Mutations in a nanobody designed against a TIGR00725 family protein

The target is a TIGR00725 family protein, with the sequence: MKSSGWSVERPLRIAVVGSSEATPQEEAWAYTVGRRLAEAGAVVICGGRGGVMEAVCRGAVEAGGLTVGILPGSDPAEANPYVRLPLPTGLGEARNALVVRAAEAVIAIGGEFGTLSEIALALKWGIPVIGLGTWTLHRPGITVPMETVSSPEEAVARALARARARHAPAS

The starting nanobody, numbered sequentially like the target, is: QVQLVESGGGLVRTGGSLRLSCAASGSINEDYLFKWYRQAPGLQREWIATISSRYPPSYASSVEGRFTGSRENEETVYLYLNNLEPEDTAVYYCEVFHIRTWESYWGQGTQVTVSS

The predicted pose of the binder on its target:
């Protein structure tokens, strides 16, 4: 028996987190992030609902990309219309951990305490975090390995670079 | 069910302009996106623009500022290609994509050739 397809290159998985009620600026940022990720061949992972999540999915879908929504409820119809792979969980807010765990890097756009919790989980798990108009974190004596950027283009470039670096062979 | 015909391609000099059109037949509603792609010889198909019923058109970074999309009616969209460069030489394809069912329909393509 011959195996074929095992050498197929897998796309990078990038989570995008942010408020379910985005400001116009956050919506525009998320849209651009989604478009750029899709142009780069990355898969967008998100919570599948509104606001930042919907805007990033719209940008990705419009550019031909794949979007995965890890949903809090049990009904895939709860997903925003731009989620191509709705994955219900029934876990409510606990599903946020799955969004982060599924990703090779996280882009956080604005957001409040739900977004902060996702940032913290990513930092705890050593998953790269790129912040755009979101929390800045400080604790004396601790270097917080979160990068802050000022444009969606930079957010995507940094997230992809960090995700790729996780797969680079050690020399 | 949905059939697409692209037209408007041709040979043009560097710096020139063309208007591509995509005409769809069948029932088209607000859940359909019109997308433009191009494919140069030996390369993978590249997304160029999306024309939505709900949102302003969007463009790939490689063509932003030079290409403009518009919608004539529910079934017909245009892509205006301005300031063309030899690197824009490709077959240009239209796709109609349904956001809820993920159904996708493609046209046959129209050749754009930009000479120096």

Structures and binding effects alike are predictions from modelled interfaces, not measurements.

1. The first candidate is K35->N + Y59->E. In the starting nanobody, K35 (CDR1) hydrogen-bonds to the backbone of target V61 and rests against target E62, while the backbone of Y59 (CDR2) bonds to target R35. The pair is predicted to weaken binding greatly. No reliable pose emerges; asparagine may be too short to replace lysine, and glutamate adds negative charge near an acidic patch.

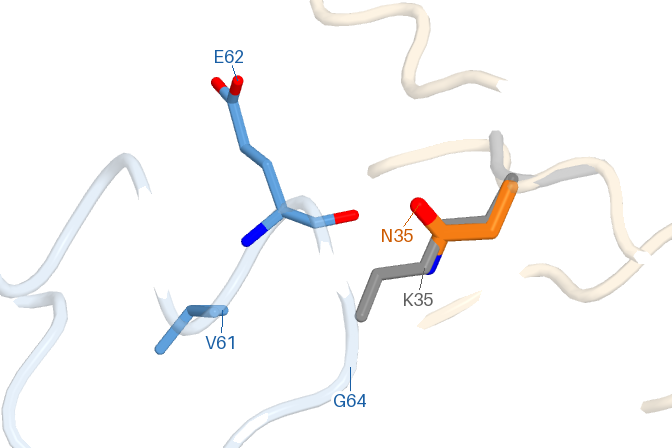
K35->N overlaid on the earlier pose near target V61, E62 and G64, with the old side chain gray, the new one orange and target residues blue. Here and below, any dashes link polar atoms that lie close in one sampled model; the text counts only contacts that most of the models share.

2. F97->Y + W102->R alters two CDR3 residues that lie against target V61 and R84, respectively. It is computed to be strongly favorable and becomes the current lead. Binder Y97 touches both target residues, while R102 contacts R84 and hydrogen-bonds to the backbone of target V83. Either addition could explain the gain.

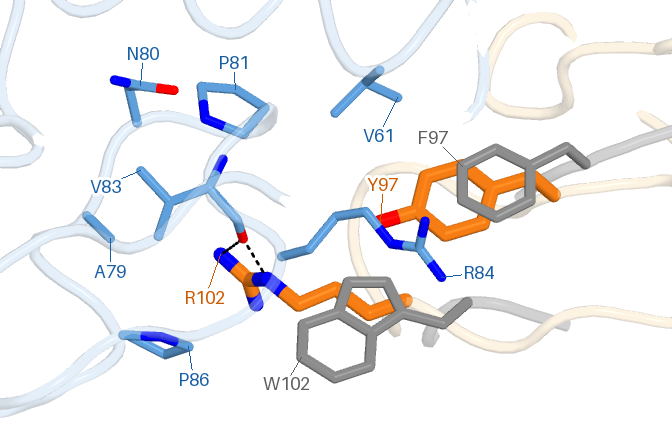
F97->Y + W102->R with target V61, V83, R84 and neighbors.

3. In S58->T + Y97->H, binder S58 (CDR2) starts out hydrogen-bonded to target E62, and Y97 lies against target V61 and R84. The result is computed to be highly unfavorable, with no dependable placement. Threonine keeps a hydroxyl, but its methyl may crowd the site, and histidine offers less hydrophobic surface than tyrosine.

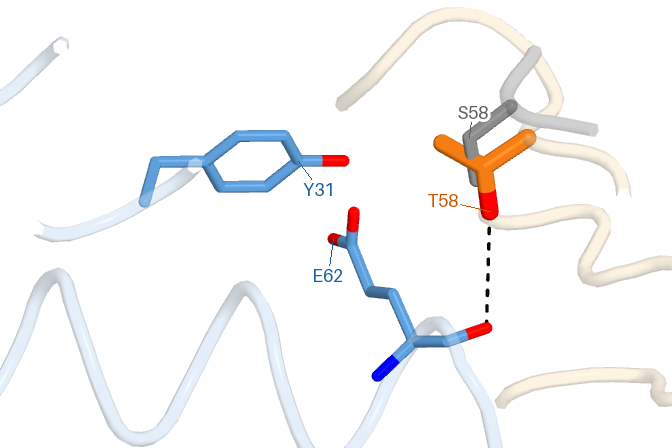
S58->T with target Y31 and E62.

4. K35->R + Y55->F changes the lysine bonded to the backbone of target V61 and a CDR2 tyrosine resting on target R58. This candidate is predicted to strengthen binding and is carried forward. Binder R35 and F55 preserve those contacts, and R102 gains a hydrogen bond to the backbone of target R84. Arginine's reach may suit the backbone carbonyl, and the hydroxyl at 55 appears dispensable, though neither mutation is isolated.

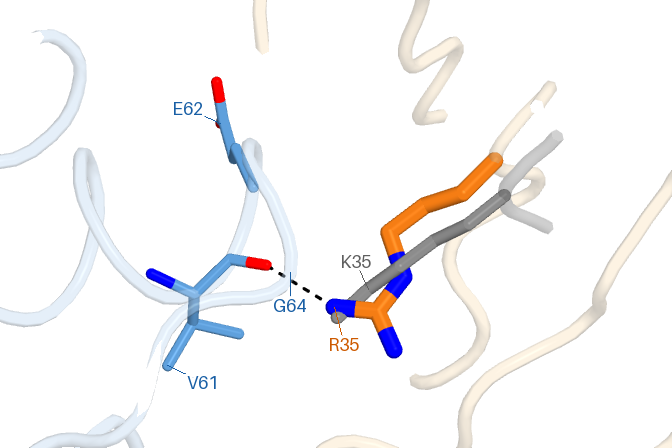
K35->R with target V61, E62 and G64.

5. Y59->T + R102->W replaces a tyrosine that now only grazes target R35 and an arginine bonded to the backbones of target V83 and R84. The combination is computed to be favorable and becomes the current lead. Binder T59 remains marginal, and the restored W102 lies against target R84 without those bonds. Tryptophan can stack well on arginine, but the contacts do not clearly explain the gain.

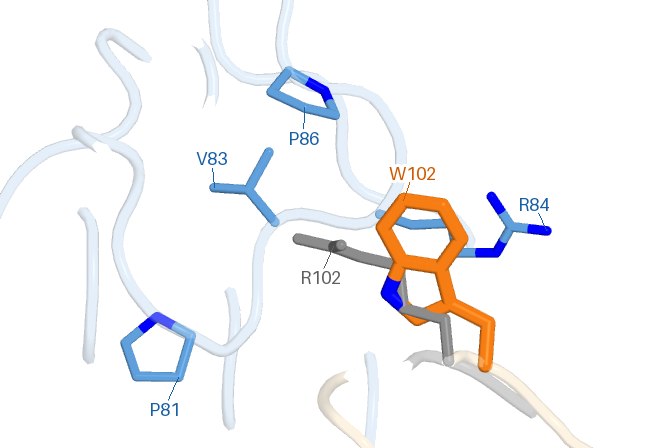
R102->W with target P81, V83, R84 and P86.

6. F55->E + S58->Y involves the CDR2 ring on target R58 and the serine bonded to target E62. Binding is predicted to weaken sharply, and the pose becomes uncertain. Glutamate could in principle pair with arginine, but it gives up the aromatic surface, and tyrosine may not fit where serine sat.

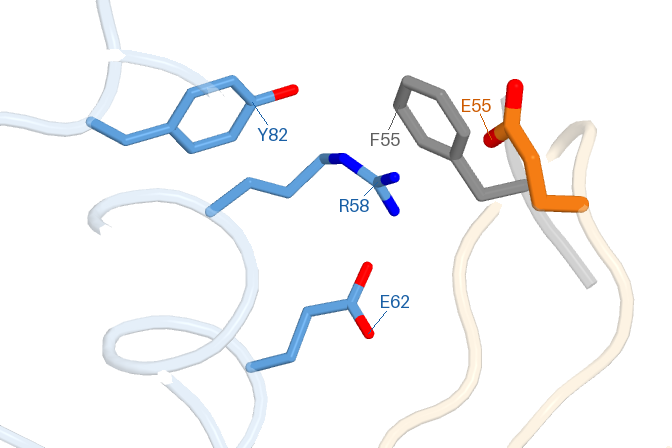
F55->E overlaid on the earlier pose near target R58, E62 and Y82.

7. S58->V + I99->T mutates the same serine and a CDR3 isoleucine that leans on target Y82. The pair is computed to be very unfavorable and yields no trustworthy complex. Valine cannot hydrogen-bond to target E62, and threonine is a smaller, more polar partner for an aromatic ring, so both may contribute.

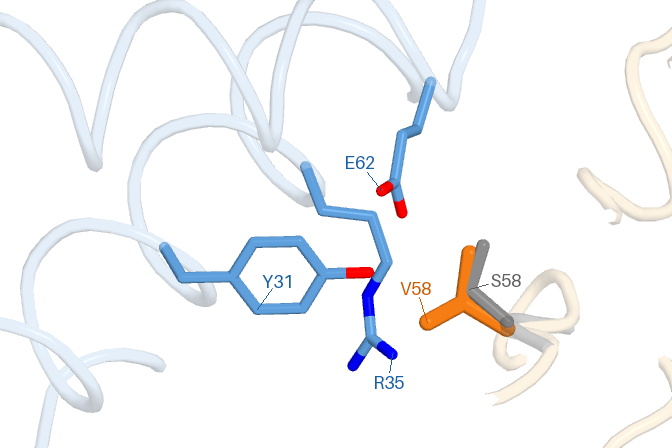
S58->V overlaid on the earlier pose near target Y31, R35 and E62.

8. Binder L33 (CDR1) only brushes target V61 and E62, while F55 rests on target R58. L33->W + F55->S is predicted to weaken binding substantially. Binder W33 contacts target E62 and Y82, and W102 reaches target V61, but S55 leaves R58 and merely skims E62. The added contacts may not compensate for the lost ring, or tryptophan may itself fit poorly.

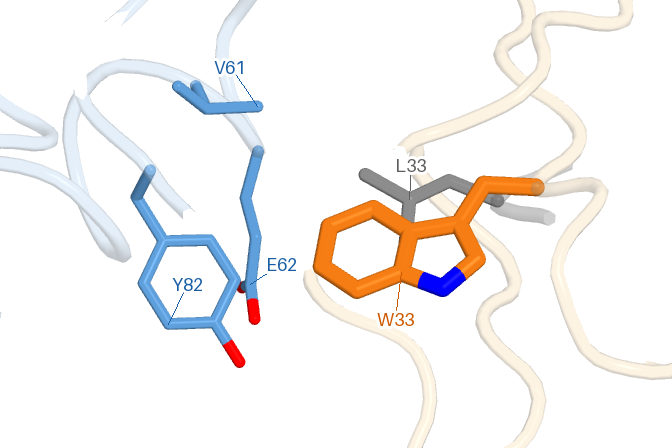
L33->W with target V61, E62 and Y82.

9. R35->E + R54->P changes the binder arginine bonded to the backbone of target V61 and a CDR2 arginine with no lasting target contact. This is computed to be strongly unfavorable, leaving no credible pose. Glutamate cannot donate that bond and may repel target E62, while proline could distort the loop.

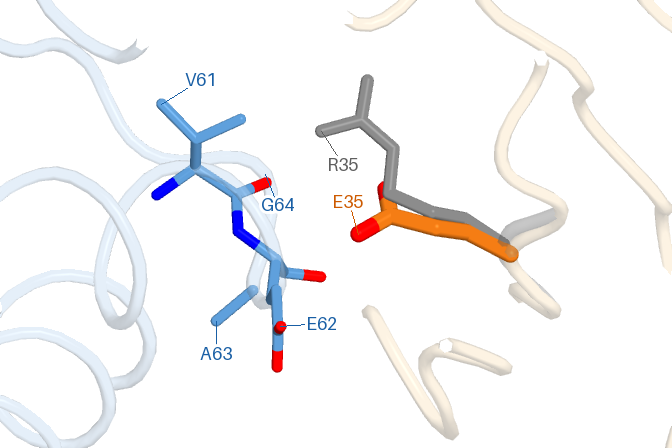
R35->E overlaid on the earlier pose near target V61, E62, A63 and G64.

10. In S58->K + T59->S, the original binder residues bond to target E62 and graze target R35, respectively. A large weakening of binding is predicted, with no settled pose. Although lysine complements glutamate in charge, it may be too long for the serine's place; the effect of the second mutation cannot be separated.

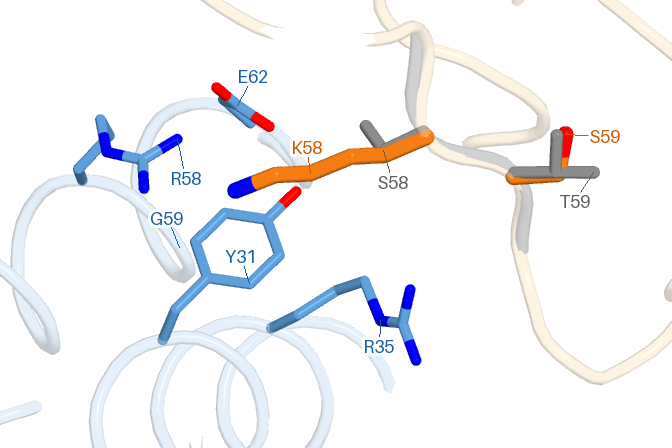
S58->K + T59->S overlaid on the earlier pose near target Y31, R35, R58, G59 and E62.

11. L33->H + R35->A changes the CDR1 leucine at the edge of target V61 and E62 and the arginine bonded to the V61 backbone. The candidate is computed to be highly unfavorable and cannot be placed reliably. Alanine removes the hydrogen-bond donor, a plausible cause, though histidine may also be unsuitable.

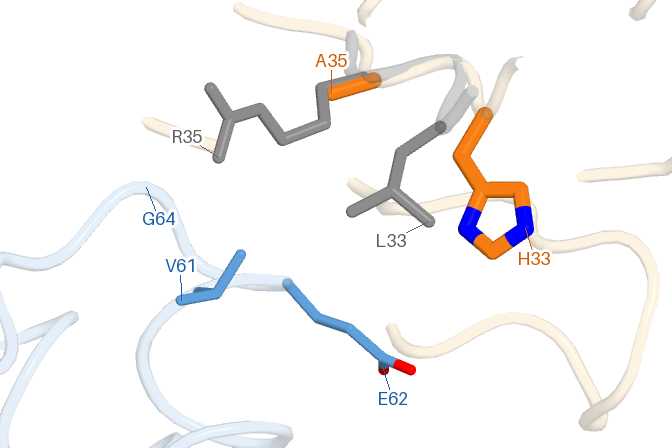
L33->H + R35->A overlaid on the earlier pose near target V61, E62 and G64.

12. Binder T50 (CDR2) sits against target E62 and hydrogen-bonds to its backbone, whereas T59 lightly touches target R35. T50->I + T59->S is predicted to weaken binding greatly, and no convincing pose results. Isoleucine is larger and lacks the hydroxyl, which probably matters more than trimming a peripheral residue.

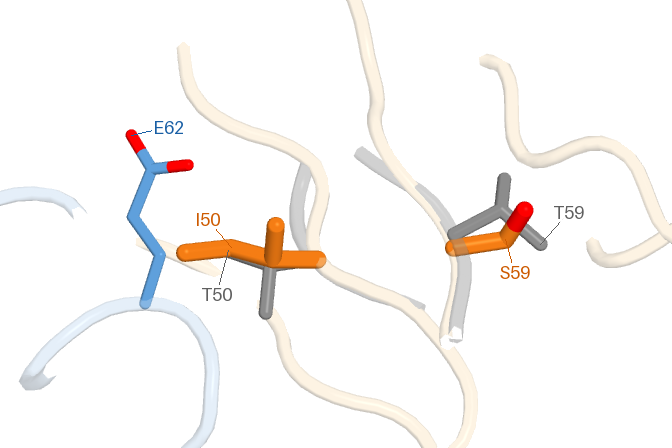
T50->I + T59->S overlaid on the earlier pose near target E62.

13. R35->S + Y97->D replaces two binder residues that meet target V61, one by a backbone hydrogen bond and one through its ring. The pair is computed to be very unfavorable. The nanobody adopts a different pose, with S35 bonded to target R158 and D97 forming salt bridges to target R158 and R162, close to the like-charged target E147. Losing both contacts with V61 probably undermines the original site.

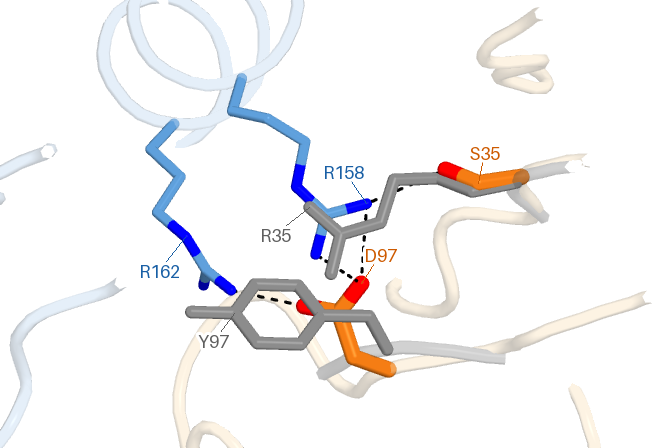
R35->S + Y97->D near target R158 and R162, with the old binder overlaid on this candidate's pose.

14. L33->F + R54->L alters the leucine skirting target V61 and E62 and the arginine lacking a steady partner. Binding is predicted to weaken severely, with no dependable pose. The original contacts do not explain this; crowding by the ring or a change in loop shape is possible.

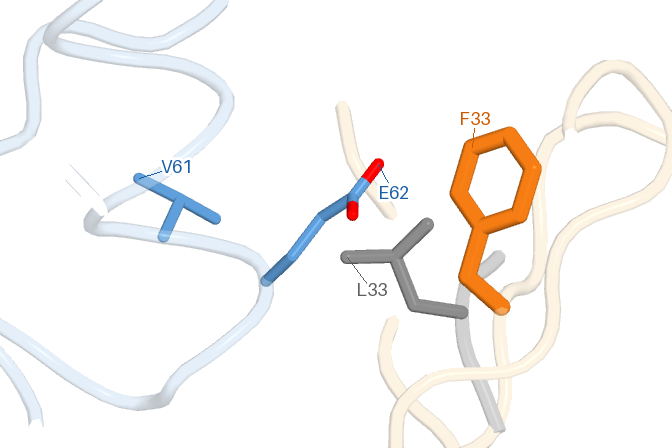
L33->F overlaid on the earlier pose near target V61 and E62.

15. L33->Y + R100->P pairs the same leucine with a CDR3 arginine that just reaches target P81. It is computed to be strongly unfavorable. Binder Y33 lies against target V61 and E62, while P100 has no persistent contact. Proline may strain CDR3, but every ring tried at 33 accompanies a loss, suggesting that extra bulk there does not help.

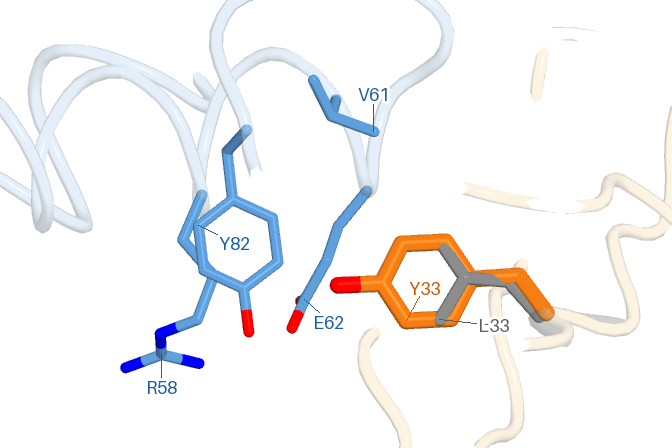
L33->Y with target R58, V61, E62 and Y82.

16. T50->Y + S58->W mutates the two small CDR2 residues that hydrogen-bond to target E62. The candidate is predicted to weaken binding drastically and has no reliable placement. Two large rings probably cannot fit around the glutamate while maintaining those bonds.

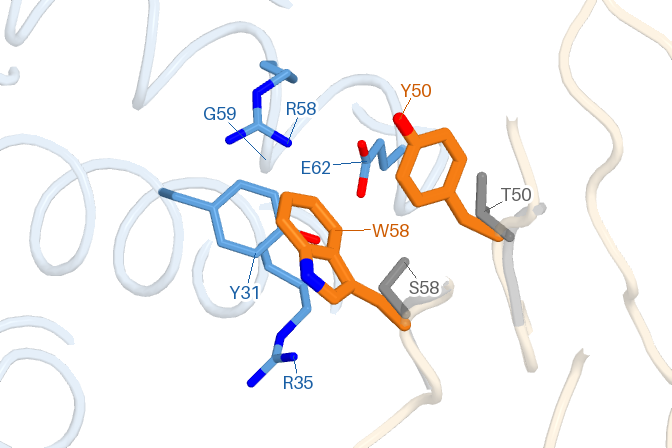
T50->Y + S58->W overlaid on the earlier pose near target Y31, R35, R58, G59 and E62.

17. T50->Y + F55->Y changes the threonine bonded to the backbone of target E62 and the ring on target R58. This is computed to be highly unfavorable, and the pose is unresolved. Earlier leads accommodate tyrosine at 55, so bulk at 50 is the likelier cause.

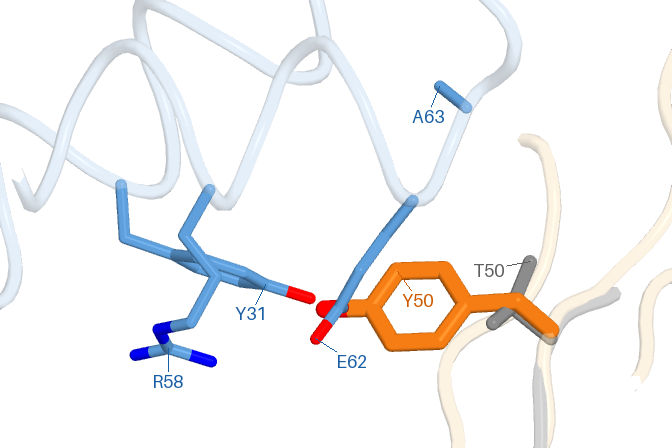
T50->Y overlaid on the earlier pose near target Y31, R58, E62 and A63.

18. T50->H + I99->V changes that threonine and the isoleucine against target Y82. The pair is predicted to weaken binding greatly. In a shifted pose, binder H50 touches target E62 without the backbone bond, and V99 leaves Y82 and only grazes target P81. Histidine may displace the nanobody, while valine may be too short.

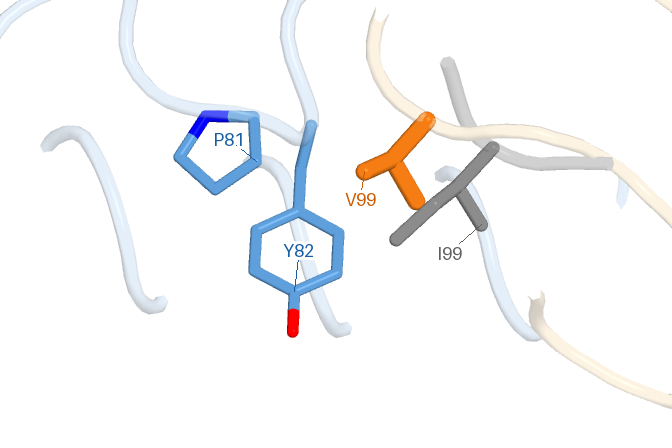
T50->H + I99->V is represented by a close-up of I99->V with target P81 and Y82.

The best design overall is candidate 5, which carries K35->R + Y55->F + Y59->T + F97->Y and is predicted to bind much more strongly than the start, with a confidently modelled interface. Its sequence is: QVQLVESGGGLVRTGGSLRLSCAASGSINEDYLFRWYRQAPGLQREWIATISSRFPPSTASSVEGRFTGSRENEETVYLYLNNLEPEDTAVYYCEVYHIRTWESYWGQGTQVTVSS

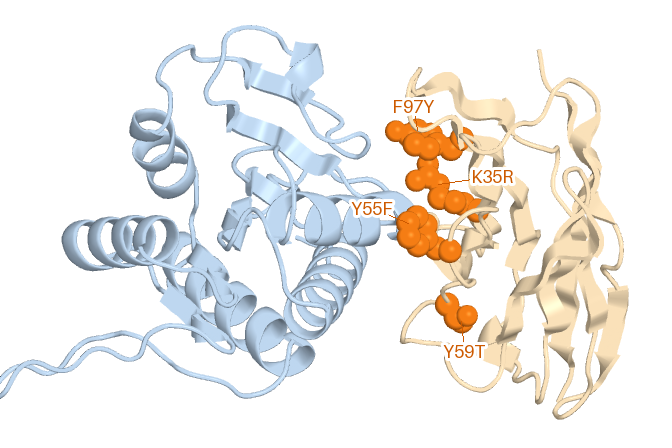
The final complex, with the target pale blue, the binder pale orange and side chains differing from the start as orange spheres.

The predictions favor a binder centered on target V61 and E62. They favor small hydroxyl residues, threonine at binder 50 and serine at 58, for hydrogen bonds to E62, and a long, positive donor at binder 35 for the V61 backbone. Around these, they favor aromatic rings at binder 55, 97 and 102 against target R58, V61 and R84, respectively, and isoleucine at 99 against target Y82. Two framework residues, never mutated, complete the interface: binder W47 lies against target R35, E39, E62 and A63, and binder S61 hydrogen-bonds to target R36 and E39.

The predictions disfavor larger residues at binder 50 or 58, short or acidic ones at 35, rings at 33, smaller side chains at 99, and loss of the six-membered rings at 55 or 97. Because all mutations come in pairs, these preferences remain inferences.